Biochemist: Our target is a bacterial alpha/beta hydrolase, and the binder is a nanobody. What kind of surface does the binder cover?

Structural biologist: Mostly a helical face, rich in aromatic and other nonpolar side chains, with several aspartates along its edges. Greasy side chains can bury themselves in the middle, while positive charges can find partners at the rim. All of this, poses and binding effects alike, comes from computation; nothing here was measured at the bench.

Biochemist: Here are the sequences, each numbered sequentially from its first residue.
Target, alpha/beta hydrolase: MALLDCIPIVEHLERITPEFATQWWHWFFFAQPETPERVILADPDSWYRGDPEAMGTRNHAEWREAMRSPRVVRAMLEDYRAGLIVDRADEEADRAAGRRLTQPLLVLWSTRDDLEQLFGDPLLIWRDWALDARGHGIDSGHHLAEEAPGELTRALVDFLS
Starting nanobody: EVQLVESGGGVVQPGGSLRLSCVASRIPVRFSPNAWYRQTPGNQRDWLATIITPLFILYADSVKGRFTVSRDNAKNTVYLQMNSLRPEDTALYYCRDQPYLYWGQGTLVTVSS

Co-folded model of the target and the binder:
Amino acid sequence: MALLDCIPIVEHLERITPEFATQWWHWFFFAQPETPERVILADPDSWYRGDPEAMGTRNHAEWREAMRSPRVVRAMLEDYRAGLIVDRADEEADRAAGRRLTQPLLVLWSTRDDLEQLFGDPLLIWRDWALDARGHGIDSGHHLAEEAPGELTRALVDFLS
Amino acid sequence: EVQLVESGGGVVQPGGSLRLSCVASRIPVRFSPNAWYRQTPGNQRDWLATIITPLFILYADSVKGRFTVSRDNAKNTVYLQMNSLRPEDTALYYCRDQPYLYWGQGTLVTVSS
């Protein structure tokens, strides 16, 4: 299992800072009941415009119809909230029981981005959650795949092969 | 900002199958819709499919019935299962998290006759 620029949800929430809350504000907004649905449905194009050039007129019209459907938008946000709540609860239960991932885990992150600065060494954090965690920081800014594609690809290929 | 990294491309015979993977960074894949695109030489990127939730998946007509999108939240990965591949499916394949504007490097699929 490979993970890029992330730590467990519980570890994010236990390490909240003003910087995290500002930069990752959508975590808290989409977690609210009802309000995100109303805001998105009031102006879906500002939130989920899609890609009209790559989709073409017919496909983009279908996308816009979906993002204007209260049922679709609610289902999308319920999936978001269930992931956040259920995954958090599962992580808390696993930690309380001393259960850790048994699959090999590859953890990669940008050394010049905010993850390590905000939360500390991601590999050390993941070692509390996995029996076989390995990985390293990649000398990259915010966009790992654009700034260090060779090192990222090599690490993923070596791990997944 | 979310980044998606594609893998699983390769060379396959017509009628064959491949499964592409798209690993997300920073944010869980279930937090927003995820899409697959492809690009052939000299052409614009074409949209293939979008998963909004497991219950609401949109497909372009050109791939409907042959391609299937799925998501594994535990692995933070979106998959494109490609079956009954044809030479015209030869392309560079990309995943993208909507509504974000960034594109990864892509993974090359070659269907050789």
């Amino acid at each position: 299992m490979a993970l890029l620029d992330c730590i467990p949800i519980v570890e994010h929430l236990e390490r909240i800072t003003p910087e995290f809350a500002t930069q990752w504000w959508h975590w808290f907004f989409f977690a609210q009941p009802e309000t995100p649905e109303r805001v998105i449905l009031a102006d879906p194009d500002s939130w989920y415009r899609g890609d009209p050039e790559a989709m073409g007129t017919r496909n983009h019209a279908e996308w816009r119809e979906a993002m204007r459907s209260p049922r679709v938008v609610r289902a999308m946000l319920e999936d978001y909230r269930a992931g956040l709540i259920v995954d958090r609860a599962d992580e808390e239960a696993d930690r309380a029981a001393g259960r850790r991932l048994t699959q090999p885990l590859l953890v990669l992150w940008s050394t010049r981005d905010d993850l390590e600065q905000l939360f500390g060494d991601p590999l050390l954090i993941w070692r509390d959650w996995a029996l076989d965690a390995r990985g390293h920081g990649i000398d990259s800014g915010h966009h790992l795949a654009e700034e260090a594609p060779g090192e990222l690809t090599r690490a993923l290929v070596d791990f997944l092969s | 900002e979310v980044q998606l990294v594609e893998s699983g491309g390769g060379v396959v015979q017509p009628g064959g199958s491949l499964r592409l993977s798209c690993v997300a960074s920073r944010i869980p894949v279930r937090f927003s819709p995820n899409a697959w695109y492809r690009q052939t030489p000299g052409n614009q990127r074409d949209w293939l499919a979008t998963i909004i939730t497991p219950l609401f998946i949109l497909y372009a007509d050109s791939v409907k019935g042959r391609f299937t999108v799925s998501r594994d939240n535990a692995k933070n990965t979106v998959y494109l299962q490609m079956n009954s591949l044809r030479p015209e499916d030869t392309a560079l394949y990309y995943c993208r998290d909507q509504p974000y504007l960034y594109w990864g490097q892509g993974t090359l699929v070659t269907v050789s006759s």

Structural biologist: In the starting model, the binder's CDR1 and CDR2 lie across the target's Trp27, Trp63, Met76 and Tyr80. The binder's Arg26 pairs with the target's Asp113 and Asp114, and CDR3 reaches toward the target's Tyr48. Each candidate is compared with the incumbent, the best design so far.

Biochemist: The first candidate is P99L, in CDR3. Pro99 rests on the target's Tyr48. What does leucine do?

Structural biologist: It is predicted to improve binding, so P99L becomes the incumbent. Leu99 keeps Tyr48 and adds the target's Phe30. The likely reason is that a longer nonpolar side chain covers more of this greasy patch.

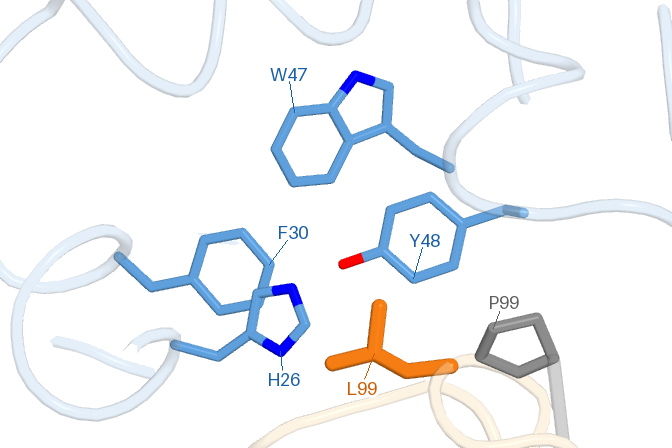
P99L in close-up, with the old side chain in gray, the new one in orange and the target's His26, Phe30, Trp47 and Tyr48 in blue. The close-ups each come from a single predicted structure, whose polar contacts are dashed; the text counts only contacts that most of the models share.

Biochemist: Next is R26M/T50W. Arg26, in CDR1, forms salt bridges with the target's Asp113 and Asp114 and lies against Asp5 and Trp24. Thr50, in CDR2, touches Trp63.

Structural biologist: This pair is expected to be a weaker binder, and the incumbent stays. Met26 keeps a backbone pairing with Asp5 and contacts Trp24 and Leu115, but it cannot form the salt bridges. Trp50 reaches Tyr48 as well as Trp63. Lost charge pairing may contribute, though the two changes can't be separated.

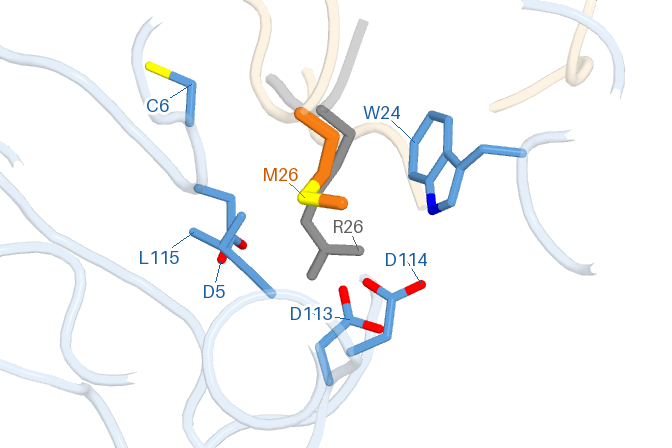
R26M in close-up, beside the target's Asp5, Cys6, Trp24, Asp113, Asp114 and Leu115.

Biochemist: Then I52F/L99I. Ile52, in CDR2, sits against the target's Trp63, Val72 and Met76; Leu99 covers Phe30 and Tyr48.

Structural biologist: The candidate ranks lower in the predictions, so neither change is kept. Phe52 touches Trp63, Met67 and Met76 but loses Val72. Ile99 holds its old contacts and adds His26, so lost contact at 99 is not the explanation. Perhaps the bulkier ring suits the space at 52 less well.

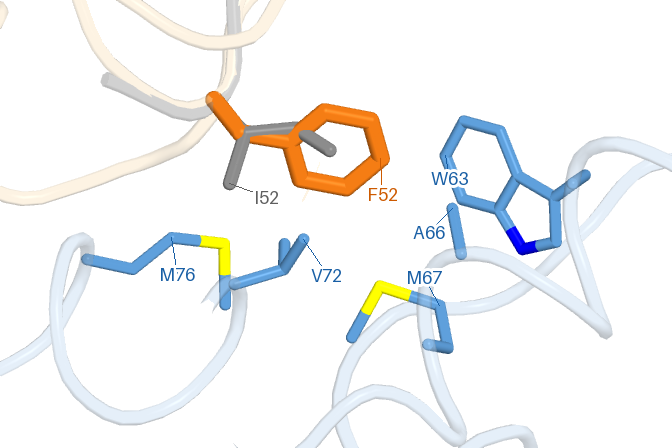
I52F in close-up, beside the target's Trp63, Ala66, Met67, Val72 and Met76.

Biochemist: What about R26S/P33L? Arg26 has the same acidic partners as before, and Pro33, also in CDR1, touches the target's Tyr48, Trp63 and Met76.

Structural biologist: The predictions place it level with the incumbent, which stays. Ser26 gives up the salt bridges but hydrogen-bonds to the backbone of Asp5, and Leu33 keeps all three of Pro33's contacts. Serine's small polar group may make up for part of the lost charge pairing.

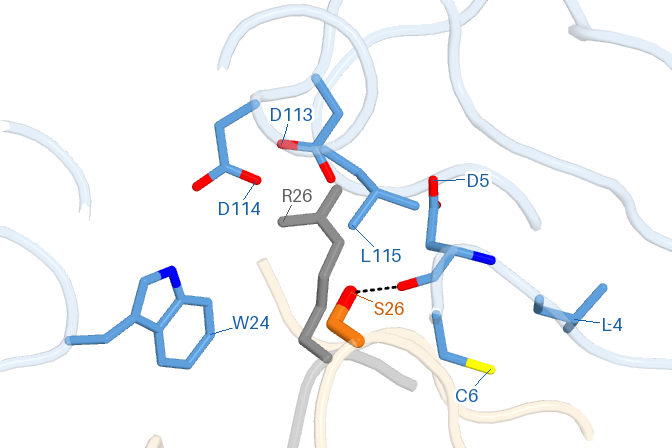
R26S in close-up, beside the target's Leu4, Asp5, Cys6, Trp24, Asp113, Asp114 and Leu115.

Biochemist: Now a single change, F31Y. Phe31, in CDR1, lies against the target's Trp27 and Tyr80.

Structural biologist: It is predicted to impair binding, and Phe31 stays. Tyr31 still touches both aromatic residues, so the contacts alone don't account for the drop. The added hydroxyl may be poorly placed in such a nonpolar spot.

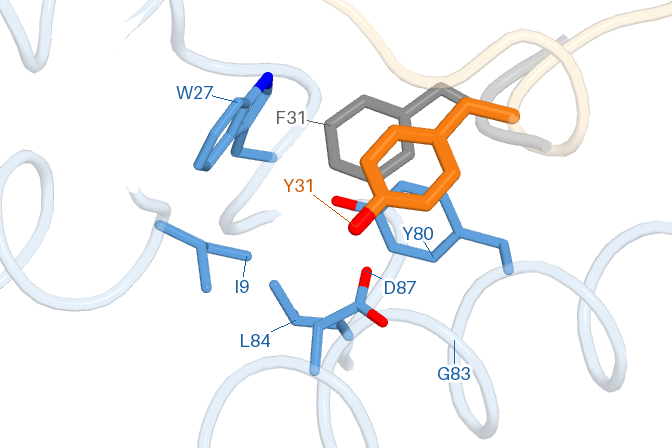
F31Y in close-up, beside the target's Ile9, Trp27, Tyr80, Gly83, Leu84 and Asp87.

Biochemist: The same change comes back with a partner, as F31Y/F56M. Phe56, in CDR2, covers the target's Arg71, Val72 and Ala75.

Structural biologist: This one is also expected to be a weaker binder than the incumbent, which stands. Here Tyr31 does hydrogen-bond to Tyr80, yet that brings no predicted gain overall. Met56 touches Ala66 and Val72, losing Arg71 and Ala75. Replacing an aromatic ring at 56 may add to the cost, but the pair doesn't show how much.

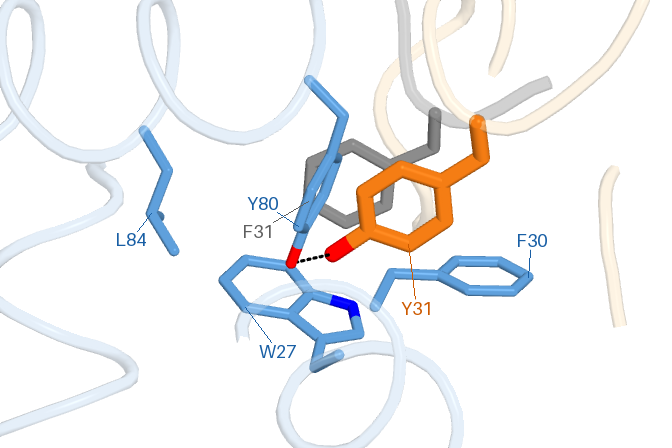
F31Y, from the pair with F56M, in close-up beside the target's Trp27, Phe30, Tyr80 and Leu84.

Biochemist: Next, T53K/L99I. Thr53, in CDR2, touches the target's Ala75 and Met76, and Leu99 again covers Phe30 and Tyr48.

Structural biologist: This candidate ranks far lower, and the incumbent stays. The modelling can't place the binder reliably, so there are no new contacts to interpret. One possibility is that a charged lysine sits badly over the nonpolar Ala75 and Met76.

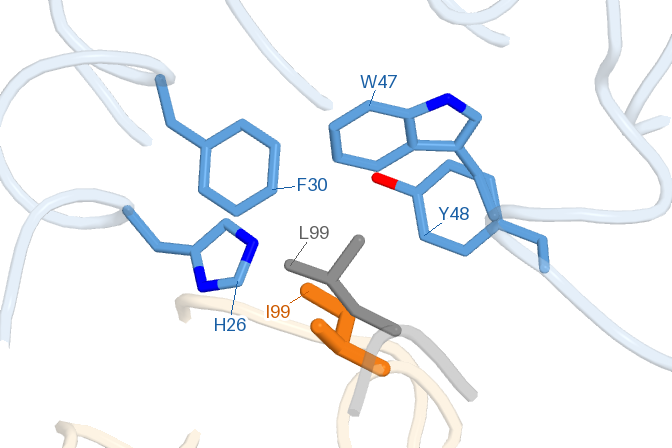
L99I, from the pair with T53K, in close-up beside the target's His26, Phe30, Trp47 and Tyr48.

Biochemist: And I52T/Y102T? Ile52 sits on Trp63, Val72 and Met76, while Tyr102, in CDR3, touches the target's His143.

Structural biologist: It is predicted to impair binding, so both old residues remain. Thr52 keeps only Met76, and Thr102 has no lasting contact with the target. A smaller, more polar side chain at 52 probably fills the nonpolar patch less well, although the change at 102 may also matter.

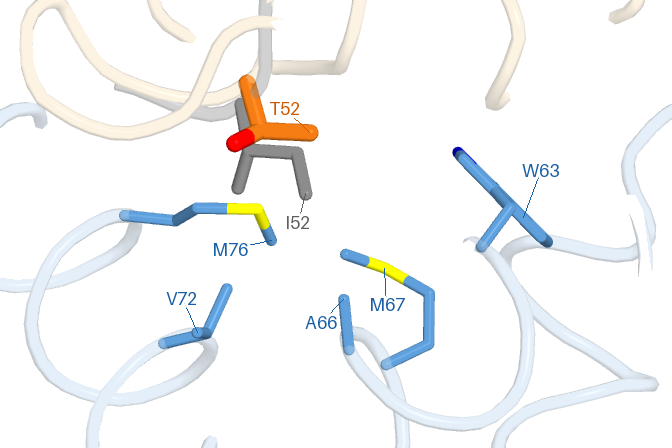
I52T in close-up, beside the target's Trp63, Ala66, Met67, Val72 and Met76.

Biochemist: R96M stands alone. Arg96, in CDR3, forms a salt bridge with the target's Asp51.

Structural biologist: The predicted binding is essentially unchanged, and the incumbent keeps Arg96. Met96 makes no lasting contact, so the salt bridge disappears without a visible penalty. It may be worth little because charges near water are already well solvated.

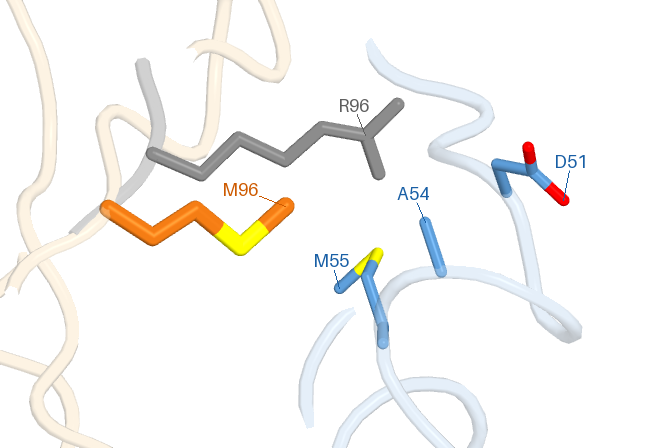
R96M in close-up, beside the target's Asp51, Ala54 and Met55.

Biochemist: Then R30G/P54K. Arg30, in CDR1, rests on the target's Asp79 and Gly83 and pairs with Asp87. Pro54, in CDR2, only grazes Asp79.

Structural biologist: No clear difference is predicted, and the incumbent stays. Gly30 has only slight contact with Met76 and Tyr80, and Lys54 grazes Asp79 much as proline did. Lysine's positive charge near that aspartate might offset some of what Arg30 gave.

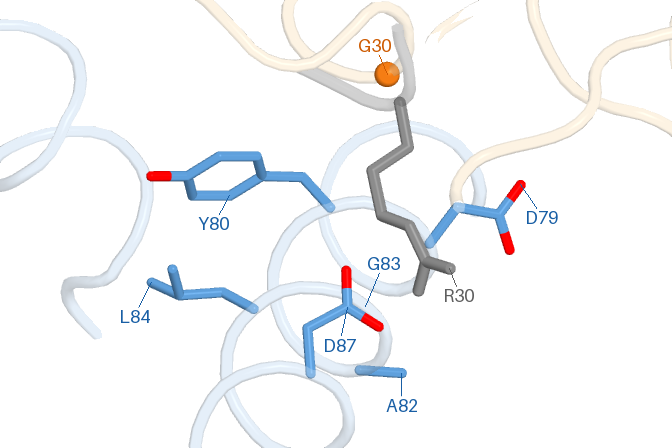
R30G in close-up, beside the target's Asp79, Tyr80, Ala82, Gly83, Leu84 and Asp87.

Biochemist: Position 30 changes again in R30W/Y102Q. Arg30 has the contacts just described, and Tyr102 touches His143.

Structural biologist: This pair is expected to be a stronger binder, so Trp30 and Gln102 join Leu99 in the incumbent. Trp30 spreads over the target's Ile9, Tyr80, Gly83 and Leu84 and hydrogen-bonds to Asp87. Gln102 has only a marginal contact with His143. The large aromatic surface at 30 is a plausible source of the gain, though the pair doesn't prove it.

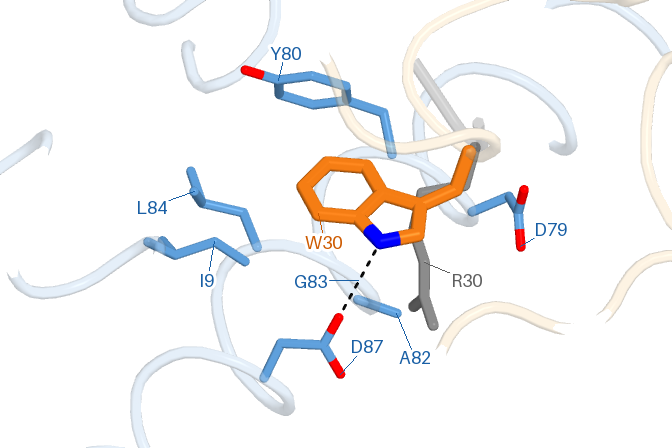
R30W in close-up, beside the target's Ile9, Asp79, Tyr80, Ala82, Gly83, Leu84 and Asp87.

Biochemist: From that design comes W30E/F31Y. Trp30 has the contacts you just listed, and Phe31 now lies against His26, Trp27, Phe30 and Tyr80.

Structural biologist: It ranks far lower in the predictions, and the incumbent stays. The binder is modelled in a different pose: Glu30 sits loosely near the target's Phe29 and Thr35, and Tyr31 lies against Arg38 and Val39. In the original pose, a negative charge at 30 would face Asp79 and Asp87, which may be why that pose is lost.

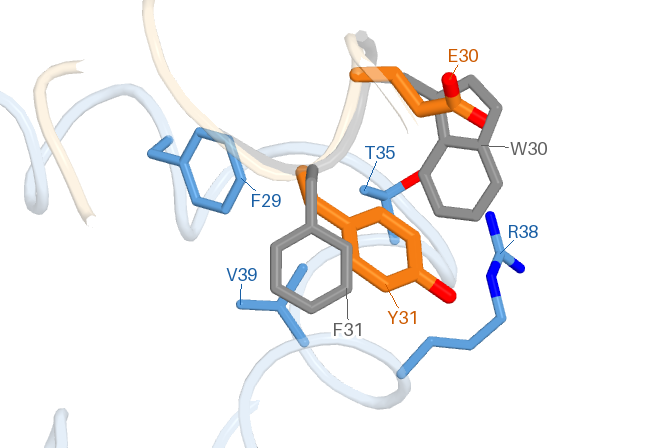
W30E and F31Y in the new pose, with the old binder laid over it, beside the target's Phe29, Thr35, Arg38 and Val39.

Biochemist: What of Y100F? Tyr100, in CDR3, lies against the target's Trp24 and hydrogen-bonds to His26.

Structural biologist: It comes out about even with the incumbent, which keeps Tyr100. Phe100 loses the hydrogen bond and the Trp24 contact but rests on His26. The retained aromatic ring may be enough here.

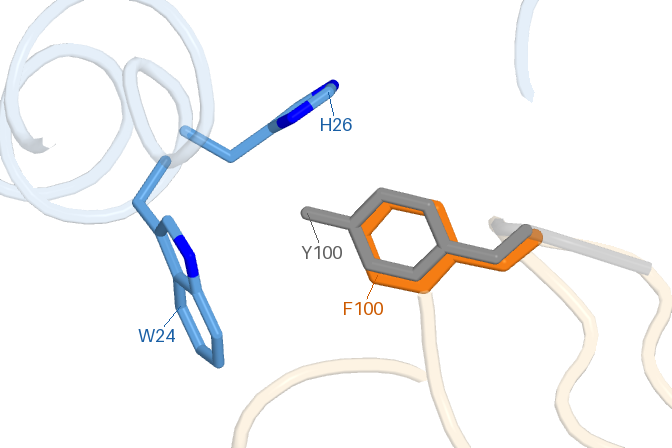
Y100F in close-up, beside the target's Trp24 and His26.

Biochemist: Another single change is I27N. Ile27, in CDR1, lies against the target's Trp24.

Structural biologist: It is predicted to impair binding, so Ile27 stays. Asn27 trades the Trp24 contact for a hydrogen bond to Trp27. A polar amide probably suits this aromatic surface less well than isoleucine does.

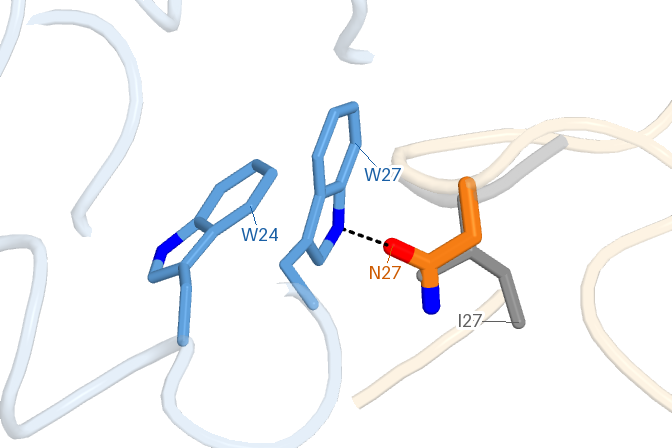
I27N in close-up, beside the target's Trp24 and Trp27.

Biochemist: Next is F56Y/Q102R. Phe56 covers Arg71, Val72 and Ala75; Gln102 just grazes His143.

Structural biologist: The pair ranks higher in the predictions, and the incumbent now carries Tyr56 and Arg102. The contacts at the changed positions don't explain it: Tyr56 keeps only Val72, and Arg102 has no lasting contact. Elsewhere, the binder's Gln3 gains a hydrogen bond to Asp5, Pro28 meets Ile9 and Ile52 meets Met67. Neither change can be credited alone.

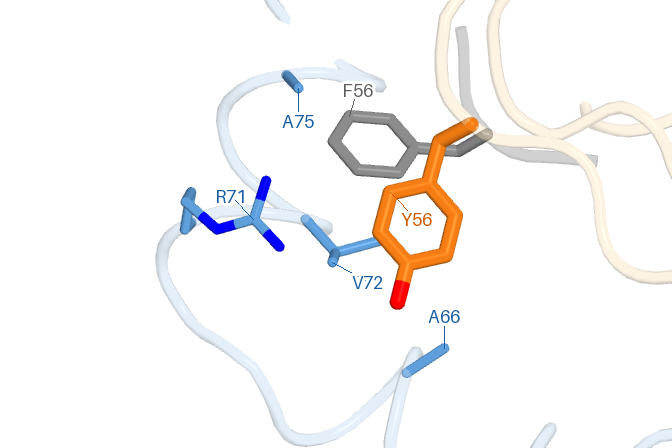
F56Y in close-up, beside the target's Ala66, Arg71, Val72 and Ala75.

Biochemist: Now Y56T/L99V. Tyr56 touches Val72, and Leu99 covers His26, Phe30 and Tyr48.

Structural biologist: It is expected to be a much weaker binder, and the incumbent stays. Thr56 has only a faint contact with Val72, and Val99 loses His26 while keeping the other two. Both new side chains are smaller, so less surface is probably buried.

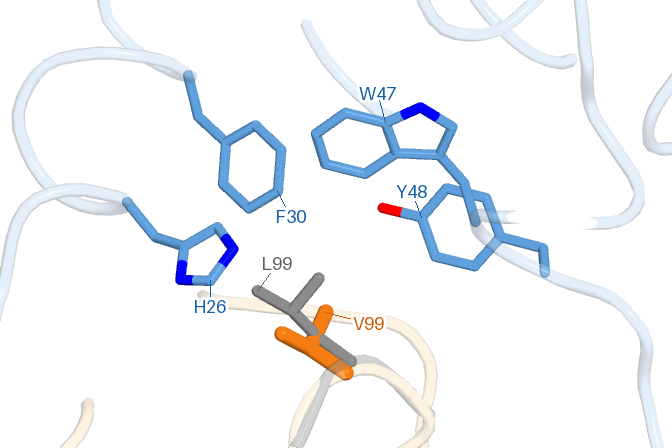
L99V in close-up, beside the target's His26, Phe30, Trp47 and Tyr48.

Biochemist: How does P33Y/L99K fare? Pro33 touches Tyr48 and Met76, and Leu99 has the contacts you just gave.

Structural biologist: Binding is predicted to be severely impaired, so neither change is kept. The model finds no dependable placement, leaving no contacts to compare. A charged lysine in the nonpolar patch at 99 is a likely problem, but the bulkier Tyr33 could be involved too.

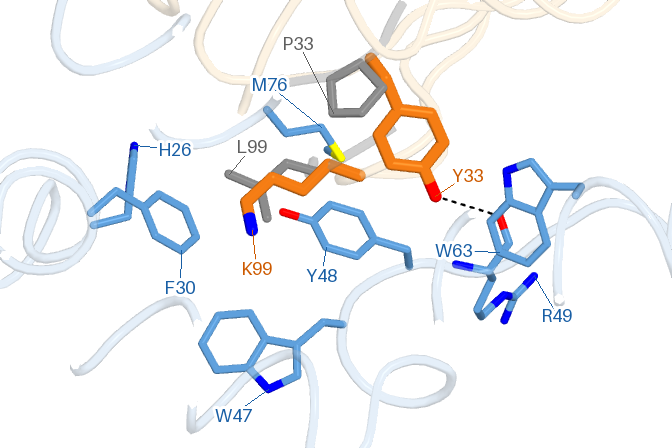
P33Y and L99K in close-up, beside the target's His26, Phe30, Trp47, Tyr48, Arg49, Trp63 and Met76.

Biochemist: And R26V/F31L? Arg26 pairs with Asp113 and Asp114 and touches Asp5, Trp24 and Leu115. Phe31 lies against His26, Trp27 and Tyr80.

Structural biologist: This candidate ranks lower by prediction, and the incumbent stands. Val26 keeps Asp5 and Trp24 but loses Leu115 and both salt bridges. Leu31 touches His26, Phe30 and Tyr80 but not Trp27. Losing the aromatic ring at 31 may be part of the cost, but the pair leaves that open.

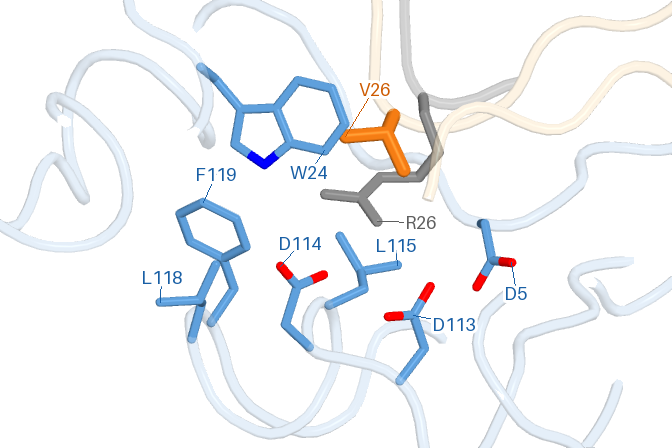
R26V in close-up, beside the target's Asp5, Trp24, Asp113, Asp114, Leu115, Leu118 and Phe119.

Biochemist: So which design ends up best?

Structural biologist: The one carrying R30W, F56Y, P99L and Y102R. It is predicted to bind far better than the starting nanobody, though whether it binds at all remains unknown.
Best design: EVQLVESGGGVVQPGGSLRLSCVASRIPVWFSPNAWYRQTPGNQRDWLATIITPLYILYADSVKGRFTVSRDNAKNTVYLQMNSLRPEDTALYYCRDQLYLRWGQGTLVTVSS

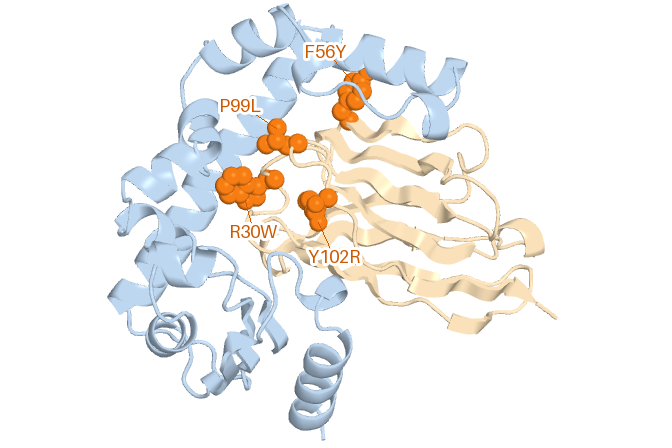
The whole final complex, with the target in pale blue, the binder in pale orange and the side chains that differ from the start as orange spheres.

Biochemist: What, then, does this target want from a binder?

Structural biologist: The predictions favor nonpolar side chains across the middle of the interface. At 99, leucine is favored over proline; isoleucine, valine and lysine appear only in pairs that rank lower, so their own effects are unsettled. At 31, phenylalanine is favored, and tyrosine looks worse even alone. At 27, isoleucine is favored over asparagine. Isoleucine at 52 also looks well suited, since both pairs that replace it do worse.

Biochemist: And position 30, nearer the acidic edge?

Structural biologist: A broad aromatic such as tryptophan looks favorable there, touching nonpolar residues while still hydrogen-bonding to Asp87. Glutamate is best avoided beside those aspartates. At 56, an aromatic residue seems the safer choice, with tyrosine present in the best design, but no candidate tests that position alone.

Biochemist: Do the salt bridges matter?

Structural biologist: Less uniformly than one might expect. Arg26 suits Asp113 and Asp114, yet a pair with serine there holds level. Arg96 can become methionine, and Tyr100 can become phenylalanine, with little predicted change. What the predictions warn against most is polarity or charge pushed into the greasy center, with lysine at 53 or 99 as suspects rather than proven causes.